Side-chain edits in a minibinder against a Flavobacterium protein

The target was a carboxypeptidase-like regulatory domain-containing protein from Flavobacterium sp.

Target sequence, possibly a single domain: MRFNQFILGLLFTIIGTSVVNAQTIKGIVTDENGQGLAFSNVVDKATSNGVTTDAKGNFEIKVGGFPATLIAKYVGYQNKTIEVTNATEAIVFKLDTNNSLDEVVVTGNRSKVRMY

Starting binder sequence: HHNHHHHHVRKKKFSKEVLQKFKKFLQKMRRMLKKAKKDNNEETRRNLLEQLRFFKKFLQKKAEEAGGDEEVEEAIEEMLEELEELREEILSS

Structure prediction before any mutation:
């Protein structure tokens, strides 16, 4: 019993020192025109941890490994999910508006009448 | 009559551009809240609360990073107060 406790303590210490390969994913969240969406959220689905984009829409998020599933969220836009398999290139979330009712109003013939 | 916007905005990451984008973000949140109230959309209301929670954490982190800069901390405190007002509006619906 006593020596088993030391062995379990050693095993726990070794397991507890395992290195998680934390990788940083960089990217930007933009609207459909490519303009950065400030204060968007980018969430790691596996951990529910997230970051907020800066005033230019840029973000950096640490993930525990690949593949990593990231979800970009912004008020008034549809959520967008990207699976990231490596961190070699910056990720671009291009979000679409979540306003099908507003789209019907905006895409009315009024814009054709007022083209001057 | 208010001197705070000229003296300290130039020195910090909370520039005039950041404050303008924060204002636009709040306006968009309020528009979405108005839609959610009209449509009785609980999912949208919950999504708005989640986005506020993330943004509150973001501002608190920025305040810690700015420790000792009174003008930046004051600007963040004002932004946090506006977020709390919006949160109360969301919860009252």

All structures and effects described here were computational predictions, and none was confirmed by experiment.

The first candidate carried K28→R in the binder's first helix, where the lysine lay against target Y74 and V75. The edit was expected to help, and this candidate became the reference, the design on which further edits were made and judged. In a shifted pose, arginine packed against target Y74 and Y77 and hydrogen-bonded to the V75 backbone. Its broad guanidinium group probably suited a loop offering both aromatic rings and backbone oxygen.

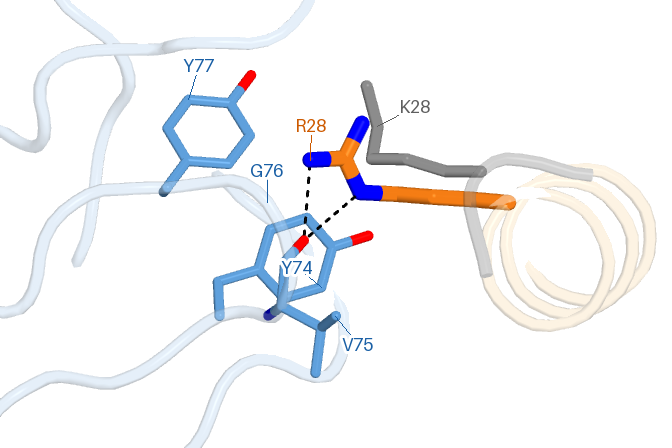
K28→R beside target Y74, V75, G76 and Y77, with the old side chain gray, the new one orange and target residues blue. Dashes in these pictures mark polar contacts in a single prediction; a bond that most other predictions lack is treated as absent in the text.

M29→A shortened a neighboring binder residue that only grazed target V75. This was expected to hurt. Alanine still grazed the valine, but the binder moved, R28 and Q51 lost their hydrogen bonds to that residue's backbone, and Q51 stopped packing against it. The cost may therefore have been indirect.

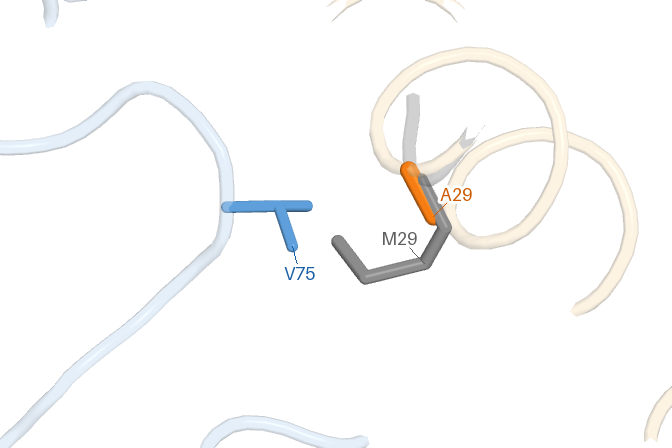
M29→A near target V75, with the old binder superimposed on the new pose.

In the binder's second helix, Q51→W replaced a glutamine that hydrogen-bonded to the backbones of target F39 and V75 and packed against Y74 and V75. The change was expected to hurt badly. Tryptophan kept the F39 bond and V75 packing but lost the other two contacts as the pose shifted. A bulky ring apparently could not replace a slender amide bridging two stretches of target backbone.

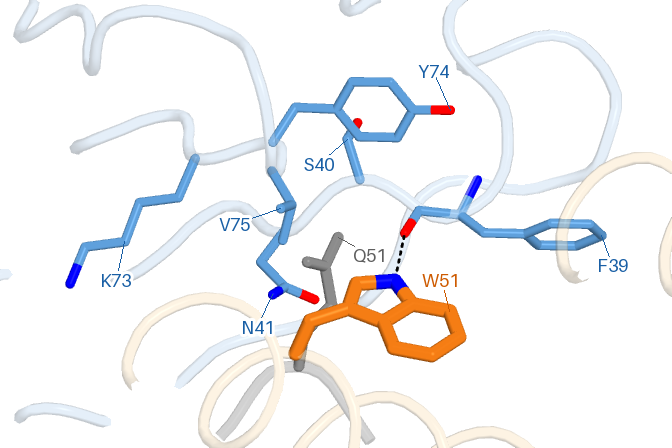
Q51→W among target F39, S40, N41, K73, Y74 and V75.

M29→S again removed the methionine at the fringe of target V75. Little difference was expected, and the reference stood. The binder shifted, and serine made no lasting target contact. Methionine thus seemed dispensable, although the contacts did not explain why serine was tolerated when alanine was not.

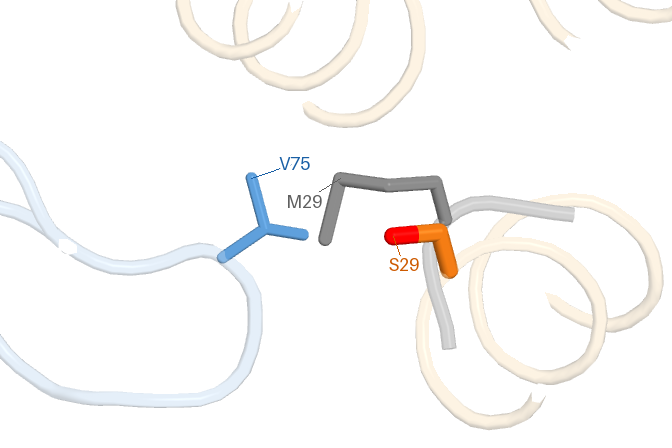
M29→S near target V75.

The next edit, F25→L, altered a first-helix ring resting against target F39 and Y74. It was expected to hurt severely. Leucine reached both residues in an altered pose, and binder M29 gained packing on target V75. Hydrophobic contact alone was evidently insufficient, perhaps because a flat ring fitted the two aromatics more closely.

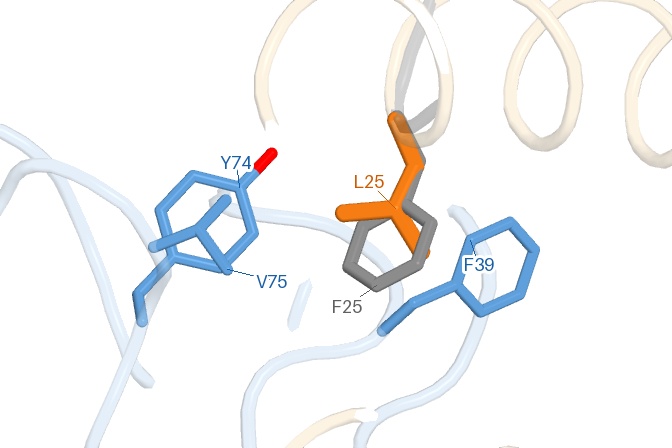
F25→L with target F39, Y74 and V75, the old binder overlaid on the new pose.

R28→E reversed the charge of the binder residue that contacted target Y74, Y77 and the V75 backbone. The substitution was expected to hurt greatly. After the binder moved, glutamate packed only on target V75, and binder Q51 lost contact with target Y74. A carboxylate cannot donate a hydrogen bond to backbone oxygen and is poorly matched to aromatic faces, which probably accounted for the loss.

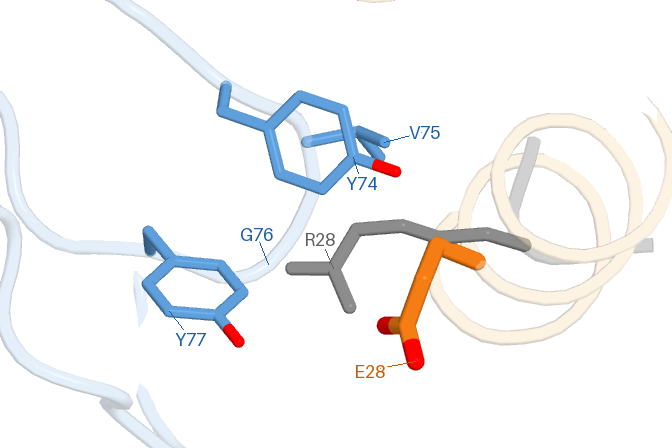
R28→E beside target Y74, V75, G76 and Y77.

With N47→D, a second-helix asparagine that brushed target V75 became acidic. This was expected neither to help nor to hurt, and was not retained. Despite a shift in pose, aspartate remained just as peripheral, suggesting that charge mattered little here.

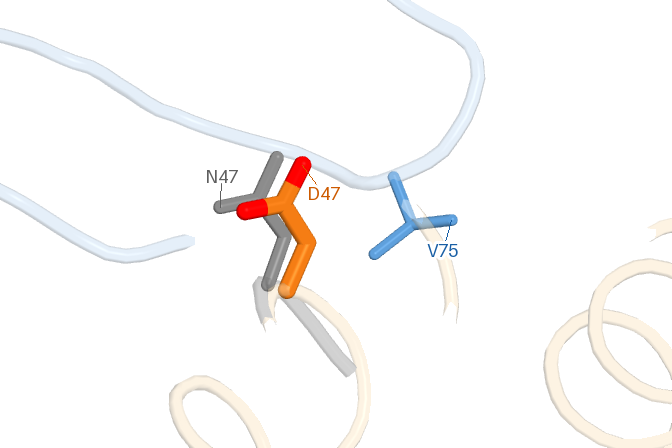
N47→D near target V75.

R28→T put a short, neutral residue in place of the arginine spanning target Y74, V75 and Y77. It was expected to hurt considerably. Threonine touched only V75, and new packing on that valine by binder F25 and M29 in the shifted pose did not compensate. Since neutral and acidic replacements both fared poorly, the loss of arginine's reach and hydrogen bond was the likelier common cause.

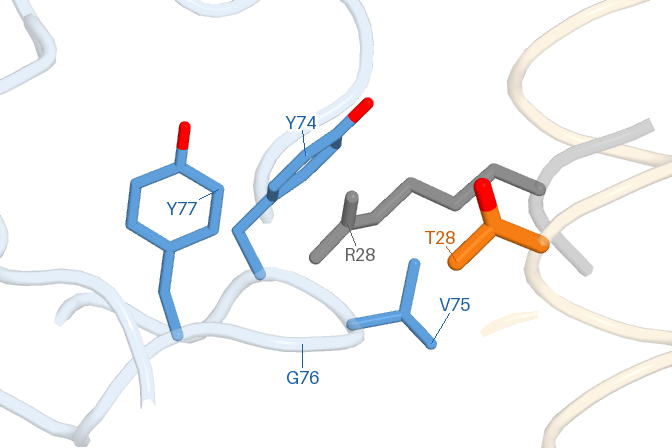
R28→T beside target Y74, V75, G76 and Y77.

F25→Y added a hydroxyl to the binder ring lying against target F39 and Y74. The addition was expected to hurt, though less than leucine had. Tyrosine retained F39, but the pose changed and both it and binder Q51 lost target Y74. The site seemed to prefer a ring with no polar tip to accommodate.

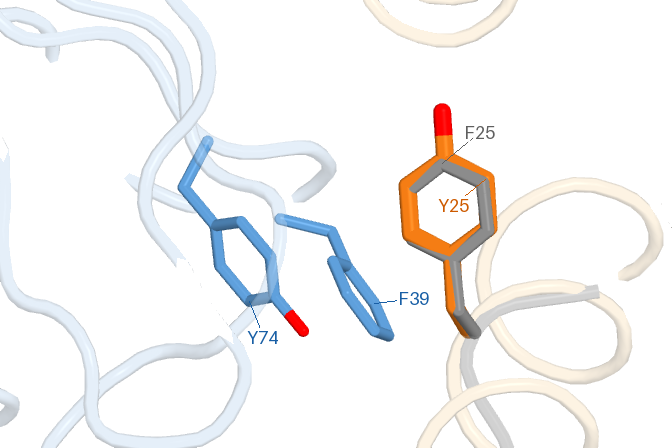
F25→Y with target F39 and Y74, the old binder overlaid on the new pose.

F58→Y made the same chemical change in the second helix, at a ring packed against target F39 and T52. Here it was expected to help, and the candidate became the reference. Tyrosine kept both partners in a shifted pose. No new hydrogen bond was evident, so the contacts left the gain unexplained.

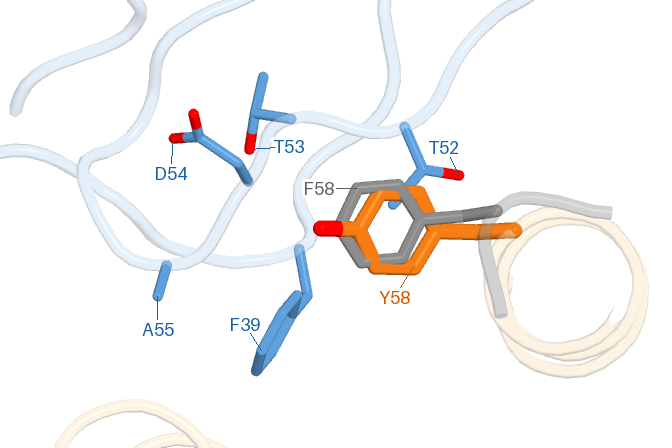
F58→Y beside target F39, T52, T53, D54 and A55.

The following candidate combined N47→D + F55→V, at binder positions that respectively skimmed target V75 and packed on target F39. Together they were expected to help, and both entered the reference. Aspartate stayed marginal, while valine kept the F39 contact. Binder E17 gained a salt bridge to target K56, and binder F22 and M29 gained packing on target F39 and Y74, respectively, although binder K21 lost its F39 contact. The earlier neutrality of N47→D pointed toward valine, which may have relieved crowding, but F55→V was never tested alone.

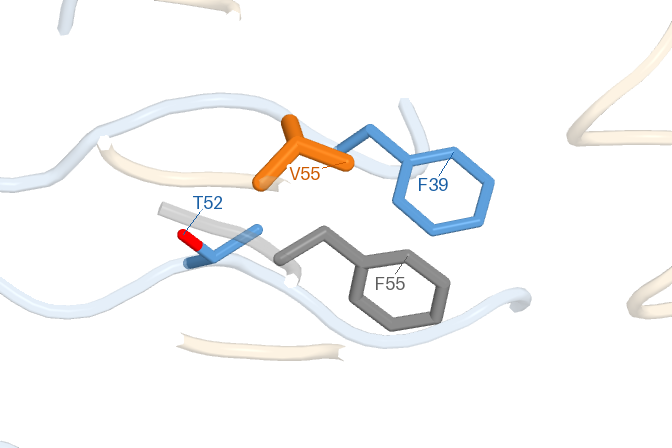
F55→V, one of the paired edits, beside target F39 and T52.

E17→P + K24→L changed two first-helix residues. The glutamate had touched target A55 and paired with target K56, whereas the lysine had no persistent partner. The pair was expected to make little difference and was set aside. Neither new residue held a target contact, and binder K21 lost its hydrogen bond to the target A55 backbone. These interactions apparently contributed little, unless the two edits offset each other.

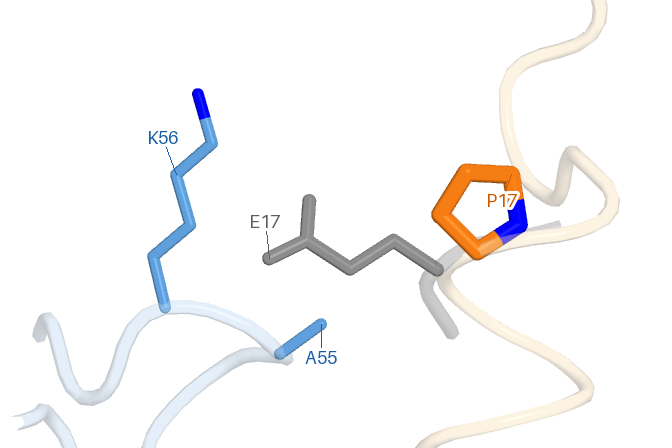
E17→P, one of the paired edits, near target A55 and K56.

K24→Q neutralized the same unengaged binder lysine. No appreciable effect was expected, leaving the reference unchanged. Glutamine likewise found no stable partner. Binder K21 and R28 lost their hydrogen bonds to the target backbone without evident cost, suggesting that arginine's value did not rest on its hydrogen bond alone.

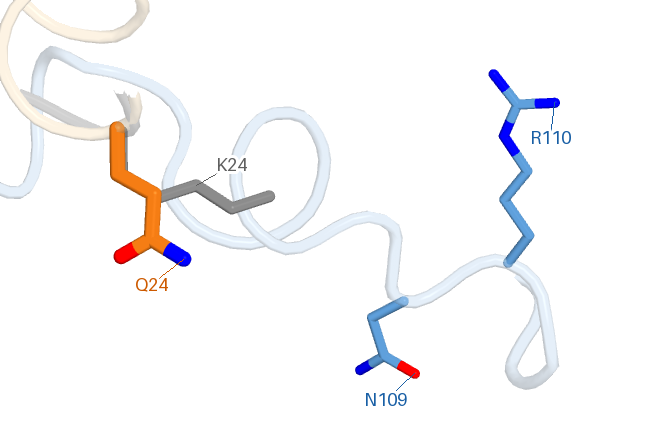
K24→Q with target N109 and R110.

K24→H placed a ring at that position, where lysine had lacked a regular target contact. This too was expected to leave matters much as they were. Histidine made no sustained contact, and the bond from binder K21 to target A55 again disappeared. Position 24 appeared to lie outside the working interface.

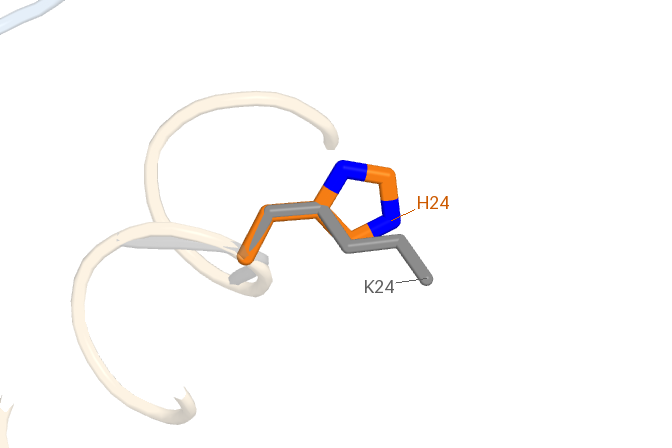
K24→H with the old binder overlaid on the new pose and no target residue near enough to draw.

F22→I replaced a first-helix ring that packed against target F39. The edit was expected to hurt markedly. Isoleucine still touched F39, but binder E17 lost target A55 and K56, and binder K21 lost its packing on target A38. Because losing the E17 contacts had been tolerated earlier, a poorer fit around target F39 or within the binder was the more plausible cause.

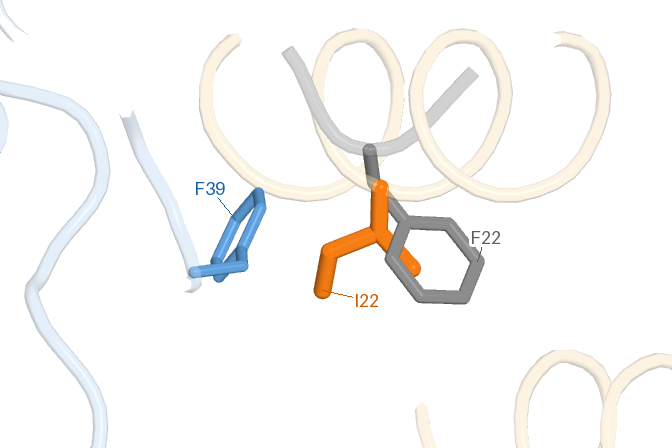
F22→I beside target F39.

V55→G removed the binder side chain that rested on target F39. It was expected to hurt. Glycine only skimmed target T52, and although binder L59 reached F39 in the shifted pose, binder Q51 lost its hydrogen bond to that residue's backbone. Glycine probably left a gap and made the helix less stable, so a smaller residue was useful only up to a point.

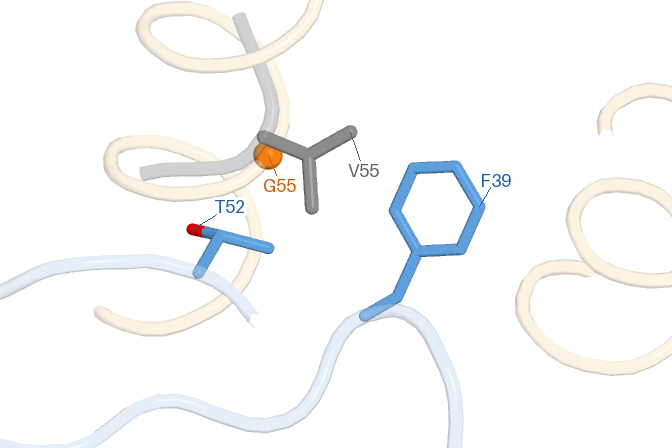
V55→G near target F39 and T52.

The best design carried K28→R + N47→D + F55→V + F58→Y. It was predicted to be far better than the starting binder, with a confidently modelled interface.

Final binder sequence: HHNHHHHHVRKKKFSKEVLQKFKKFLQRMRRMLKKAKKDNNEETRRDLLEQLRFVKKYLQKKAEEAGGDEEVEEAIEEMLEELEELREEILSS

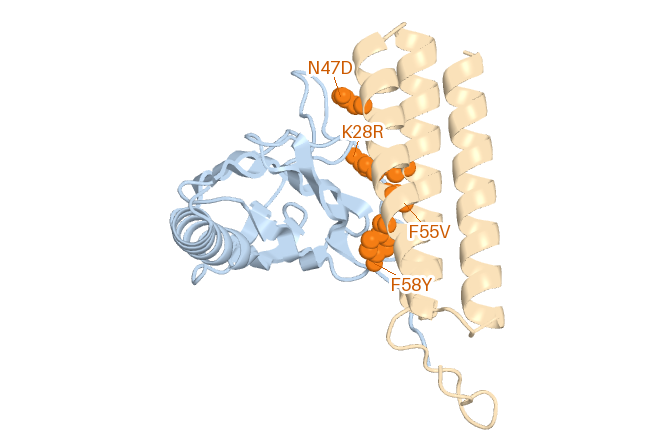
The final complex, with the target pale blue, the binder pale orange and side chains differing from the start as orange spheres.

Overall, the predictions favored a binder that surrounded target F39 with well-fitted side chains and engaged the loop from Y74 to Y77. Around F39, they favored phenylalanine at binder positions 22 and 25, tyrosine at 58 and, on less direct evidence, a compact valine at 55. At the loop, they favored arginine at binder position 28, lying against both target tyrosines, and glutamine at 51, linking the target F39 and V75 backbones. Binder K21, M32, L48 and F54 also contacted the target but were never varied.

Binder positions 24 and 47 tolerated the substitutions tried, as did 17 in a paired edit, while 29 gave mixed results. The predictions argued against aliphatic replacements for the binder's rings at 22 and 25, a hydroxyl at 25, short or acidic residues at 28, a bulky ring at 51 and glycine at 55.